# Substitutions in a minibinder against a thioredoxin-like ferredoxin

The target was a thioredoxin-like [2Fe-2S] ferredoxin from Bacillota.

Target sequence: MLTITVCVGSSCHLNGSYRVIEEFQRLIKEEGLENRVNLKAGFCLGNCTRAVTVKIGDEIVGPVSVESVSDLIASIKNGEFMEGKTR

Starting binder sequence: GPGLEVDPEAFEEFTKIVLEVGEEEGLDEVKDFVKELRRSRRAQAKLGRKYKGQDPDRFRKFMRDLAREARKLGRNPYEELALMIESIILAQ

Predicted starting complex, target first:
Amino acid sequence: MLTITVCVGSSCHLNGSYRVIEEFQRLIKEEGLENRVNLKAGFCLGNCTRAVTVKIGDEIVGPVSVESVSDLIASIKNGEFMEGKTR
Amino acid sequence: GPGLEVDPEAFEEFTKIVLEVGEEEGLDEVKDFVKELRRSRRAQAKLGRKYKGQDPDRFRKFMRDLAREARKLGRNPYEELALMIESIILAQ
């Protein structure tokens, strides 16, 4: 189970976190990923970059826009993100 | 457990902070918004679960900062706060 956390802190929210969450939800359902992905909202610790920050597994990704969500979903489907692994 | 289990204490602590920020920032609409949250079992479960274990002062700061930044950008601070809360409910 891969965890996606979208920052909903003040700056990220104002840069469109709600729409990013909506698009993630839409594509998770459309691509049948409900059993592989857990989508959450989180409060980022003040990394306000004037864009939406998203954590996918252990990787922090930003800037994220509604338009870039589909590319992230494709990467997730291809197994390009890891969670909980140590090397 | 079931996905809609409500933690009434955690939910009420969340709403207390929302109401405090609303009063502090002059957002009277927050009172009616909290009434609507109390009518939704889904909202109660999701917001209580997200709030549980959070630092109240940090959480209050996030909401206060949102309202103030919204004003600086010429946006409605109540609408942005309500939408942020709805994003928590929308996500798991």
């Amino acid at each position: 189970m891969l965890t996606i956390t979208v920052c909903v802190g003040s700056s990220c929210h104002l840069n469109g976190s709600y729409r990013v969450i909506e698009e993630f939800q839409r594509l998770i359902k459309e691509e049948g990923l409900e059993n592989r992905v857990n989508l959450k909202a989180g409060f980022c610790l003040g990394n306000c970059t004037r864009a939406v920050t998203v954590k996918i597994g252990d990787e922090i990704v930003g800037p994220v826009s509604v338009e870039s969500v589909s590319d992230l979903i494709a990467s997730i489907k291809n197994g390009e993100f890891m969670e909980g692994k140590t090397r | 457990g079931p996905g809609l289990e409500v933690d009434p204490e955690a939910f009420e602590e969340f709403t207390k902070i929302v109401l405090e920020v609303g009063e502090e920032e002059g957002l009277d609409e927050v009172k009616d918004f909290v009434k609507e949250l109390r009518r939704s079992r889904r909202a109660q479960a999701k917001l209580g679960r997200k709030y549980k274990g959070q630092d109240p002062d940090r959480f209050r700061k996030f909401m206060r900062d949102l309202a103030r930044e919204a004003r600086k950008l010429g946006r409605n601070p109540y609408e942005e706060l309500a939408l942020m809360i709805e994003s928590i409910i929308l996500a798991q």

All complexes were modelled, and the binding outcomes drawn from them are predictions rather than measurements.

1. The binder substitution Arg75Val ranked lower than the starting sequence, which remained the working design. From a binder loop, Arg75 had rested against target Leu14 and formed a hydrogen bond to its backbone. With valine, the binder could not be placed on the target with confidence. A short hydrocarbon side chain probably lacked the reach needed here, and it could not donate a hydrogen bond.

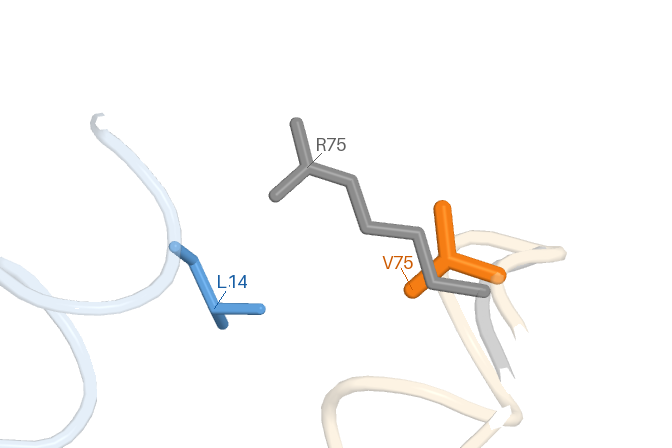
Arg75Val beside target Leu14, with the old side chain in gray, the new one in orange and the target in blue. These views use one predicted model apiece and draw its polar contacts as dashes; only those that persist from model to model count as bonds in the text.

2. Lys50Phe ranked far higher and became the working design. In binder helix 3, the lysine had hydrogen-bonded to the backbone of target Ala41 and lain against target Phe43. Phenylalanine gave up that bond and packed against both residues. Elsewhere, binder Gln54 gained contact with target Phe43, while binder Gln92 lost its backbone hydrogen bond with target Leu39. A broad aromatic ring apparently suited this nonpolar patch well enough to outweigh the lost bonds.

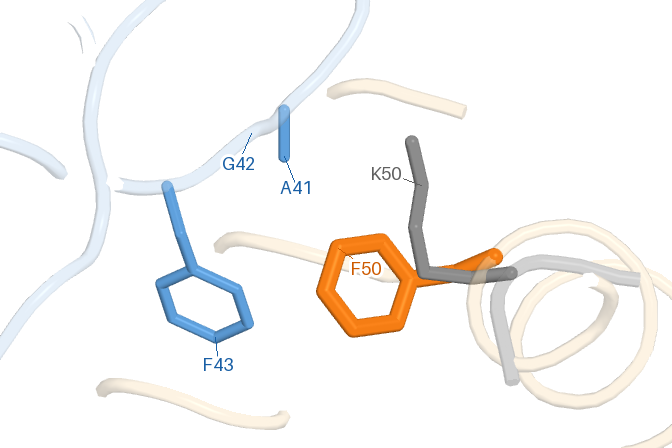
Lys50Phe with target Ala41, Gly42 and Phe43.

3. Arg75Gln ranked lower than the working design and was set aside. Glutamine only grazed target Leu14, where the loop arginine had supplied both packing and a hydrogen bond to the backbone. Binder Glu69 picked up contact with the same leucine, without making up the difference. Since glutamine can donate hydrogen bonds, this result and that for valine suggested a need for arginine's length or its charged tip.

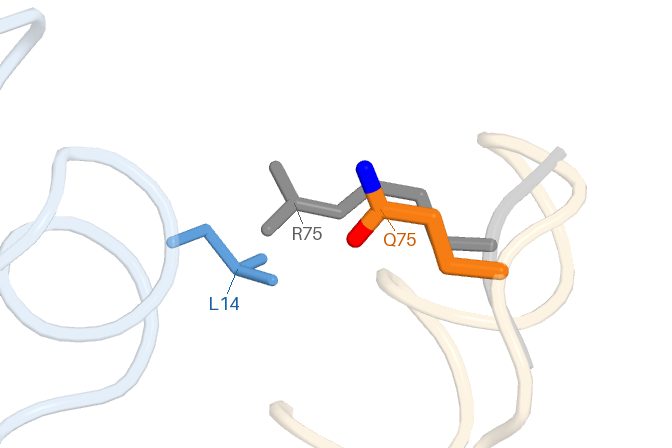
Arg75Gln next to target Leu14.

4. With Ser87Glu, the design ranked far lower, and serine was retained. Ser87, in binder helix 5, had sat against Tyr18 in a target helix. The variant yielded no reliable arrangement of the complex, so its contacts could not be read. One plausible explanation was that the larger, charged side chain did not fit where the two helices met.

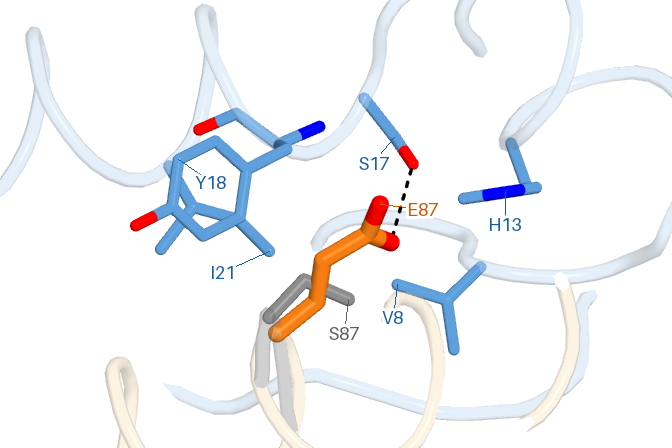
Ser87Glu among target Val8, His13, Ser17, Tyr18 and Ile21.

5. Gly53Glu ranked higher and joined Phe50 in the working design. The glycine, in binder helix 3, had made no lasting contact with the target, whereas glutamate formed a salt bridge with Lys40 on a target strand. Pairing opposite charges at a previously unused position was the likely benefit. Glutamate also favors helical structure more than glycine does, which may have helped.

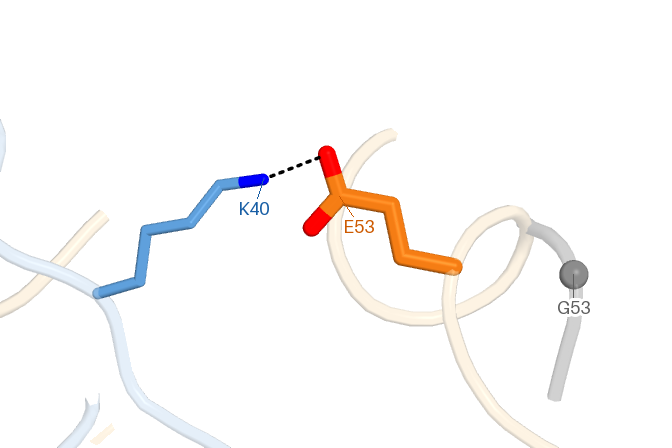
Gly53Glu and target Lys40.

6. The Ser87Met variant ranked far lower and was discarded. Serine had lain against target Tyr18, but with methionine the position of the binder became uncertain. Methionine is uncharged and flexible, so charge could not explain both this result and that for glutamate. Their shared bulk seemed the more likely obstacle.

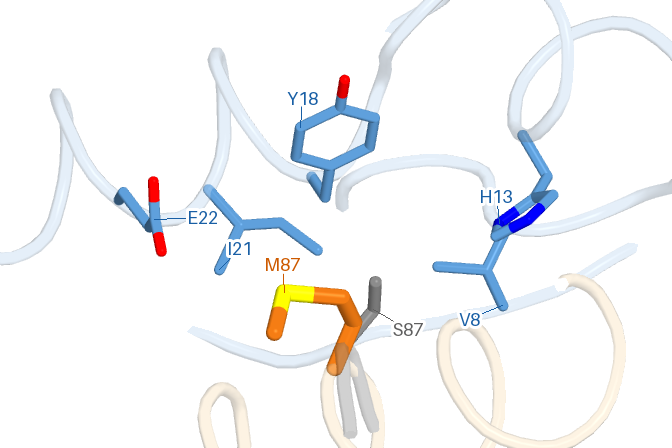
Ser87Met with target Val8, His13, Tyr18, Ile21 and Glu22.

7. Ser87Thr ranked far lower, leaving the working design unchanged. Threonine touched target Tyr18 as serine had, so the contacts alone did not explain the drop. It keeps the hydroxyl and adds only a methyl group, which suggested that this site in helix 5 had very little room to spare.

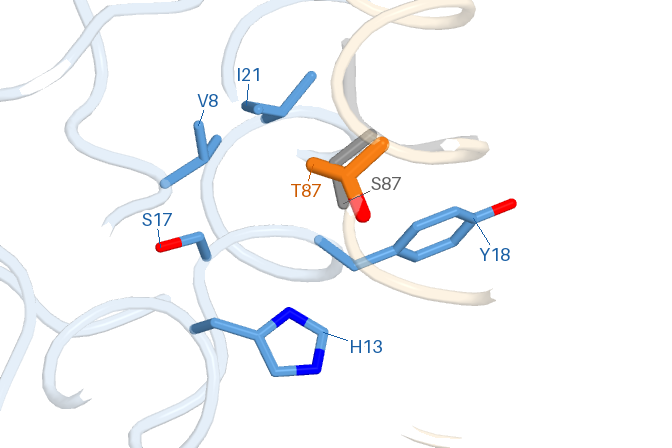
Ser87Thr near target Val8, His13, Ser17, Tyr18 and Ile21.

8. Phe59Ile ranked higher and was carried forward with Phe50 and Glu53. Both the old and new side chains, in binder helix 4, packed against Phe43 in a target loop. The only contact gained lay elsewhere, between binder Met84 and target Gly9. The smaller isoleucine may have let the binder settle differently while preserving a hydrophobic contact, although the cause was not evident.

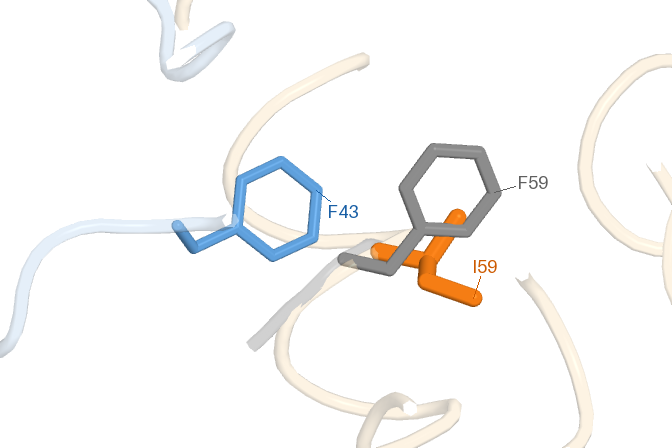
Phe59Ile beside target Phe43.

9. The design bearing Gln54Leu ranked lower and was not kept. From a binder loop, glutamine and leucine each touched target Phe43, and no change in contacts accounted for the result. The polar amide may have been better suited to a loop position that was partly exposed to water. A neighboring aromatic ring did not, by itself, make a more hydrophobic residue preferable.

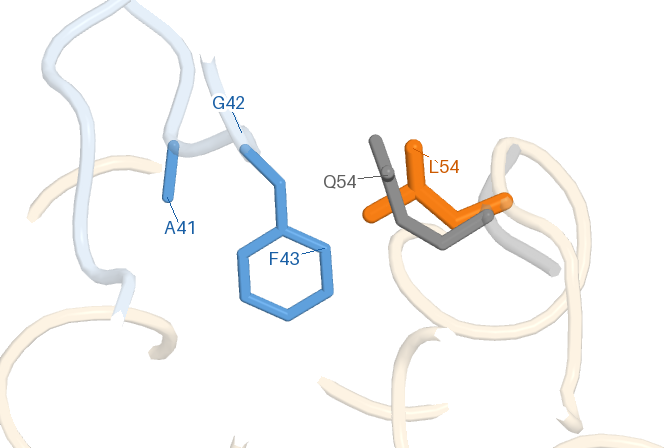
Gln54Leu with target Ala41, Gly42 and Phe43.

10. Leu83Ser ranked lower, so leucine stayed. From binder helix 5, Leu83 had packed against both His13 and Tyr18 of the target, and serine scarcely reached either. The loss of nonpolar surface against these rings probably explained the decline. Serine had been preferred at binder position 87, but just one helical turn away it appeared too small.

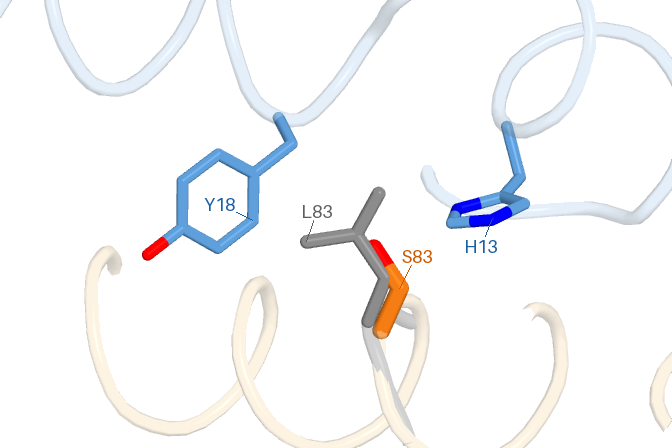
Leu83Ser alongside target His13 and Tyr18.

11. Phe50Ile placed the design lower in the ranking and was dropped. In the working design, this helix 3 phenylalanine touched target Val8, Ala41 and Phe43. Isoleucine kept the latter two but no longer reached Val8. Binder Met84 gained contact with target Val8 and Phe43, and binder Ile88 with target Phe43, yet these did not compensate. The site seemed to favor the breadth of a ring over hydrophobicity alone.

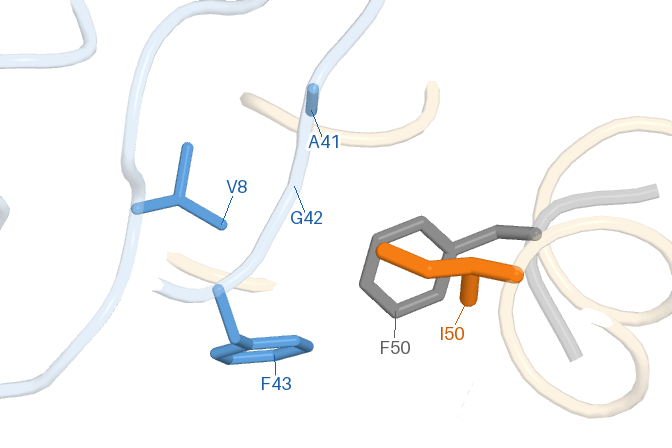
Phe50Ile with target Val8, Ala41, Gly42 and Phe43.

12. Ser87Ile ranked far lower and was rejected. Isoleucine still met target Tyr18, but binder Leu83 lost its contact with that tyrosine, and binder Leu90 lost its contact with target Glu22. These losses on either side of the substitution were consistent with a bulky residue propping helix 5 away from the target.

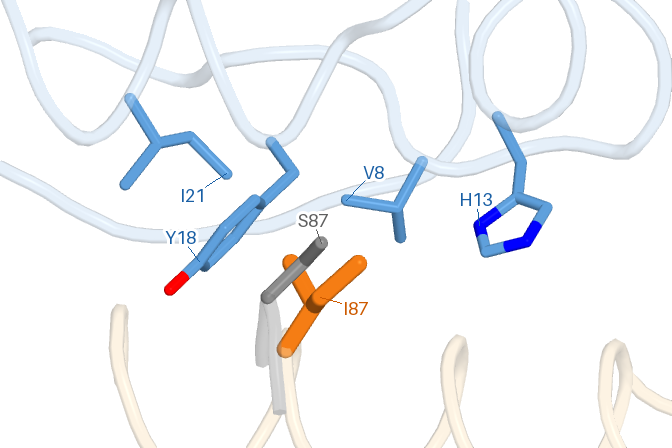
Ser87Ile among target Val8, His13, Tyr18 and Ile21.

13. The Leu90Gly variant ranked lower, and the working design kept its leucine. Near the end of binder helix 5, Leu90 had covered target Tyr18, Ile21, Glu22 and Gln25. Glycine preserved the hydrogen bond from the binder backbone to target Gln25 but none of the packing. That loss, perhaps together with a more flexible helix, appeared to outweigh a new contact between binder Leu73 and target Leu14.

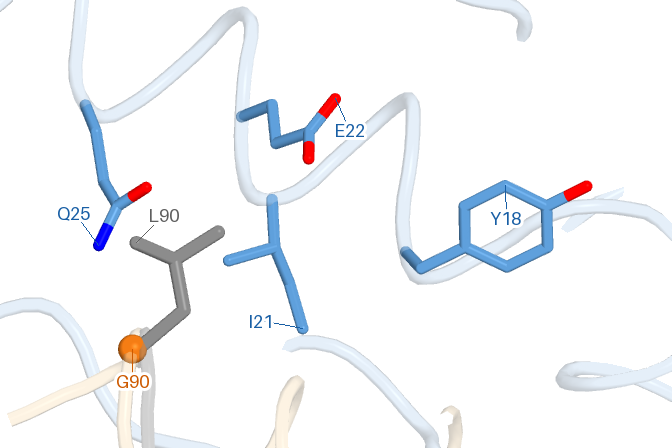
Leu90Gly with target Tyr18, Ile21, Glu22 and Gln25.

14. Ala91Val ranked lower and was not adopted. The alanine in binder helix 5 had nestled against target Ile21, Lys40 and Ala41. Valine kept these partners and added target Leu39, while binder Glu69 lost contact with target Leu14. The branched side chain may have shifted the binder or suited the helix less well, so that extra local contact brought no overall gain.

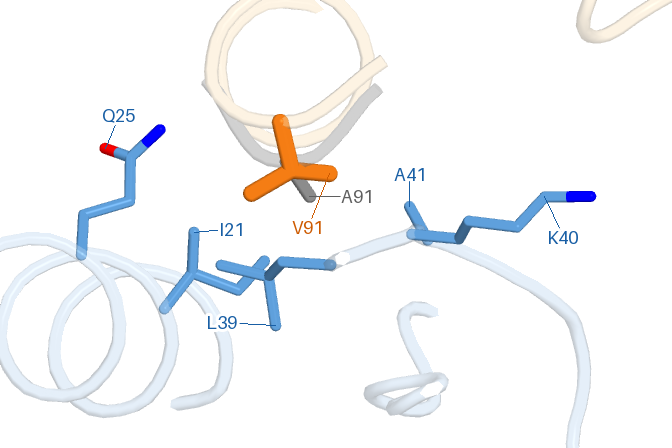
Ala91Val near target Ile21, Gln25, Leu39, Lys40 and Ala41.

15. Ile88Tyr ranked about level with the working design, which retained isoleucine. Either residue packed against target Val8 from binder helix 5, although binder Met84 lost contact with target Gly9 in the variant. Unlike its neighbor at position 87, this position appeared to have room for a larger side chain, but the ring found no new partner.

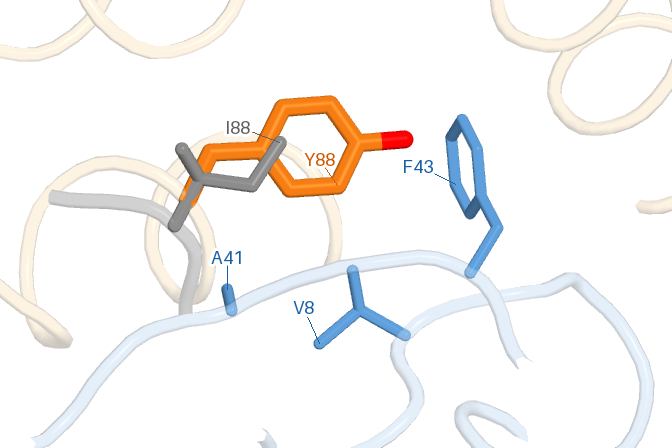
Ile88Tyr with target Val8, Ala41 and Phe43.

16. Ser87Thr, now made in the working design that carried Ile59, ranked lower and was set aside. Contact with target Tyr18 persisted, but binder Glu69 parted from target Leu14, and binder Leu90 from target Glu22. The penalty was less severe than in variant 7, though it ran in the same direction. As with isoleucine, the loss at Leu90 suggested that added bulk disturbed the seating of helix 5.

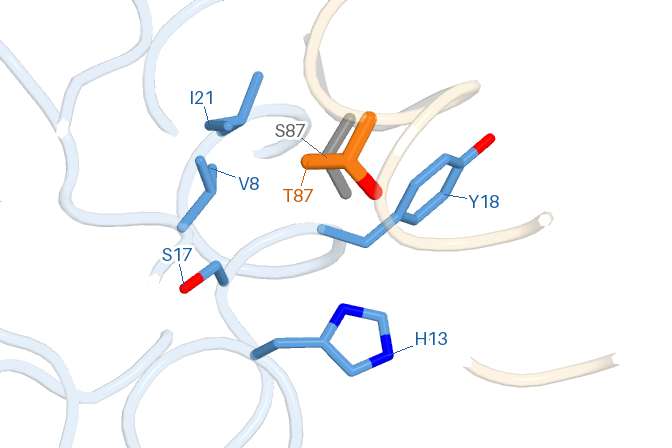
Ser87Thr with target Val8, His13, Ser17, Tyr18 and Ile21.

17. Met84Asn left the ranking essentially unchanged and was not carried forward. Methionine, in binder helix 5, had packed against target Gly9 and His13. Asparagine still touched the histidine and formed hydrogen bonds to it and to the backbone of target Val8. Meanwhile, binder Phe62 lost its backbone hydrogen bond to target Ser10. The new polar interactions may have roughly balanced what was given up.

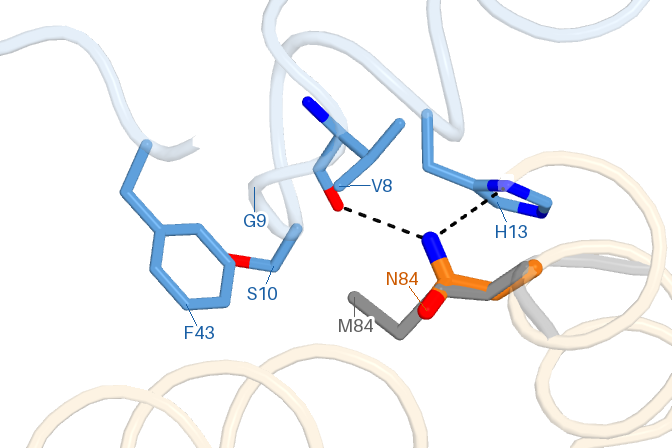
Met84Asn among target Val8, Gly9, Ser10, His13 and Phe43.

18. Arg58Gln ranked about the same, and arginine remained. Both side chains lay against target Phe43 from binder helix 4. At target Leu14, binder Leu73 gained a contact as binder Glu69 lost one. The positive charge at position 58 therefore seemed to matter little in this design, provided that the packing was maintained.

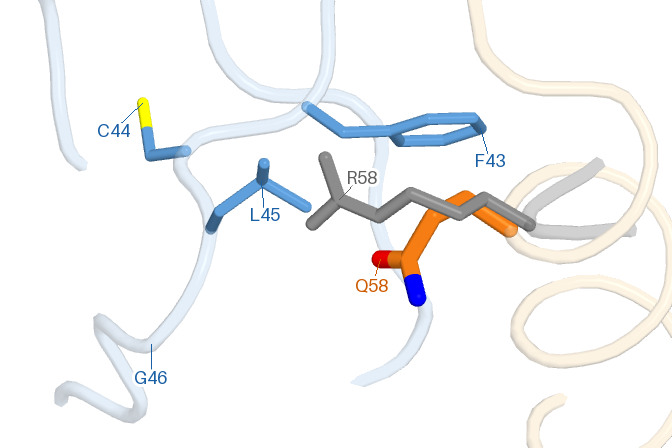
Arg58Gln beside target Phe43, Cys44, Leu45 and Gly46.

19. Phe62Glu ranked higher and became the working design. In binder helix 4, phenylalanine had packed against target Gly9 and Phe43, with a backbone hydrogen bond to target Ser10. Glutamate preserved that packing and hydrogen-bonded to both the backbone and the side chain of the serine. Binder Leu73 also gained contact with target Leu14. The carboxylate probably satisfied polar groups that a phenyl ring could not, while the methylene groups maintained the packing.

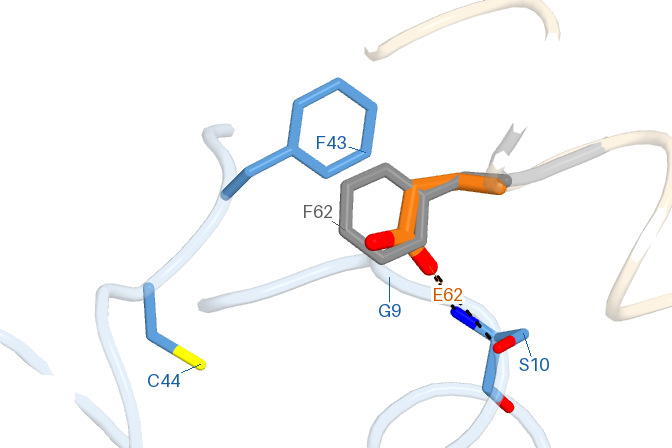
Phe62Glu with target Gly9, Ser10, Phe43 and Cys44.

The best design overall combined Lys50Phe, Gly53Glu, Phe59Ile and Phe62Glu. It ranked far higher than the starting design, and its interface was predicted with confidence.

Final binder sequence: GPGLEVDPEAFEEFTKIVLEVGEEEGLDEVKDFVKELRRSRRAQAKLGRFYKEQDPDRIRKEMRDLAREARKLGRNPYEELALMIESIILAQ

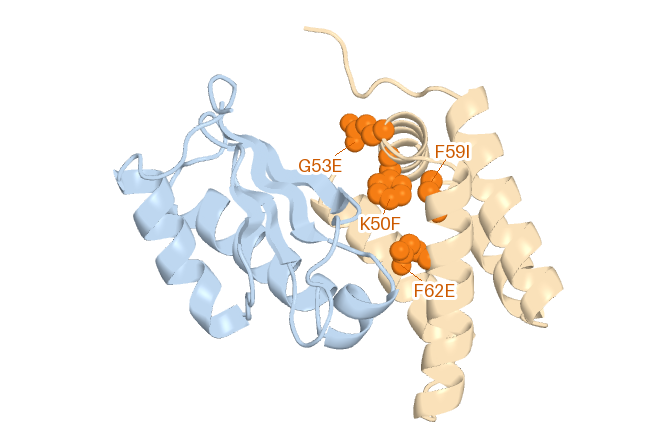
The whole final complex, with the target in pale blue, the binder in pale orange and the side chains that differ from the start as orange spheres.

Taken together, the predictions favored a binder that surrounded target Phe43 with side chains of suitable shape. An aromatic ring was preferred at binder position 50, where it also reached target Val8 and Ala41, whereas isoleucine outranked a ring at position 59 and glutamine outranked leucine at position 54. Acidic residues were favored where they had a specific partner, with binder Glu53 facing target Lys40 and binder Glu62 facing target Ser10.

Along the target's helices, the predictions favored leucines at binder positions 83 and 90, both against target Tyr18, and a long arginine at binder position 75 against target Leu14. Shortening any of these lowered the ranking. Binder positions 58, 84 and 88 each tolerated the one alternative tried. Added bulk was best avoided where small residues already touched the target: alanine was preferred to valine at binder position 91, and above all serine was preferred at position 87, where every larger residue tried, whether charged, polar or hydrophobic, ranked lower, usually by a wide margin.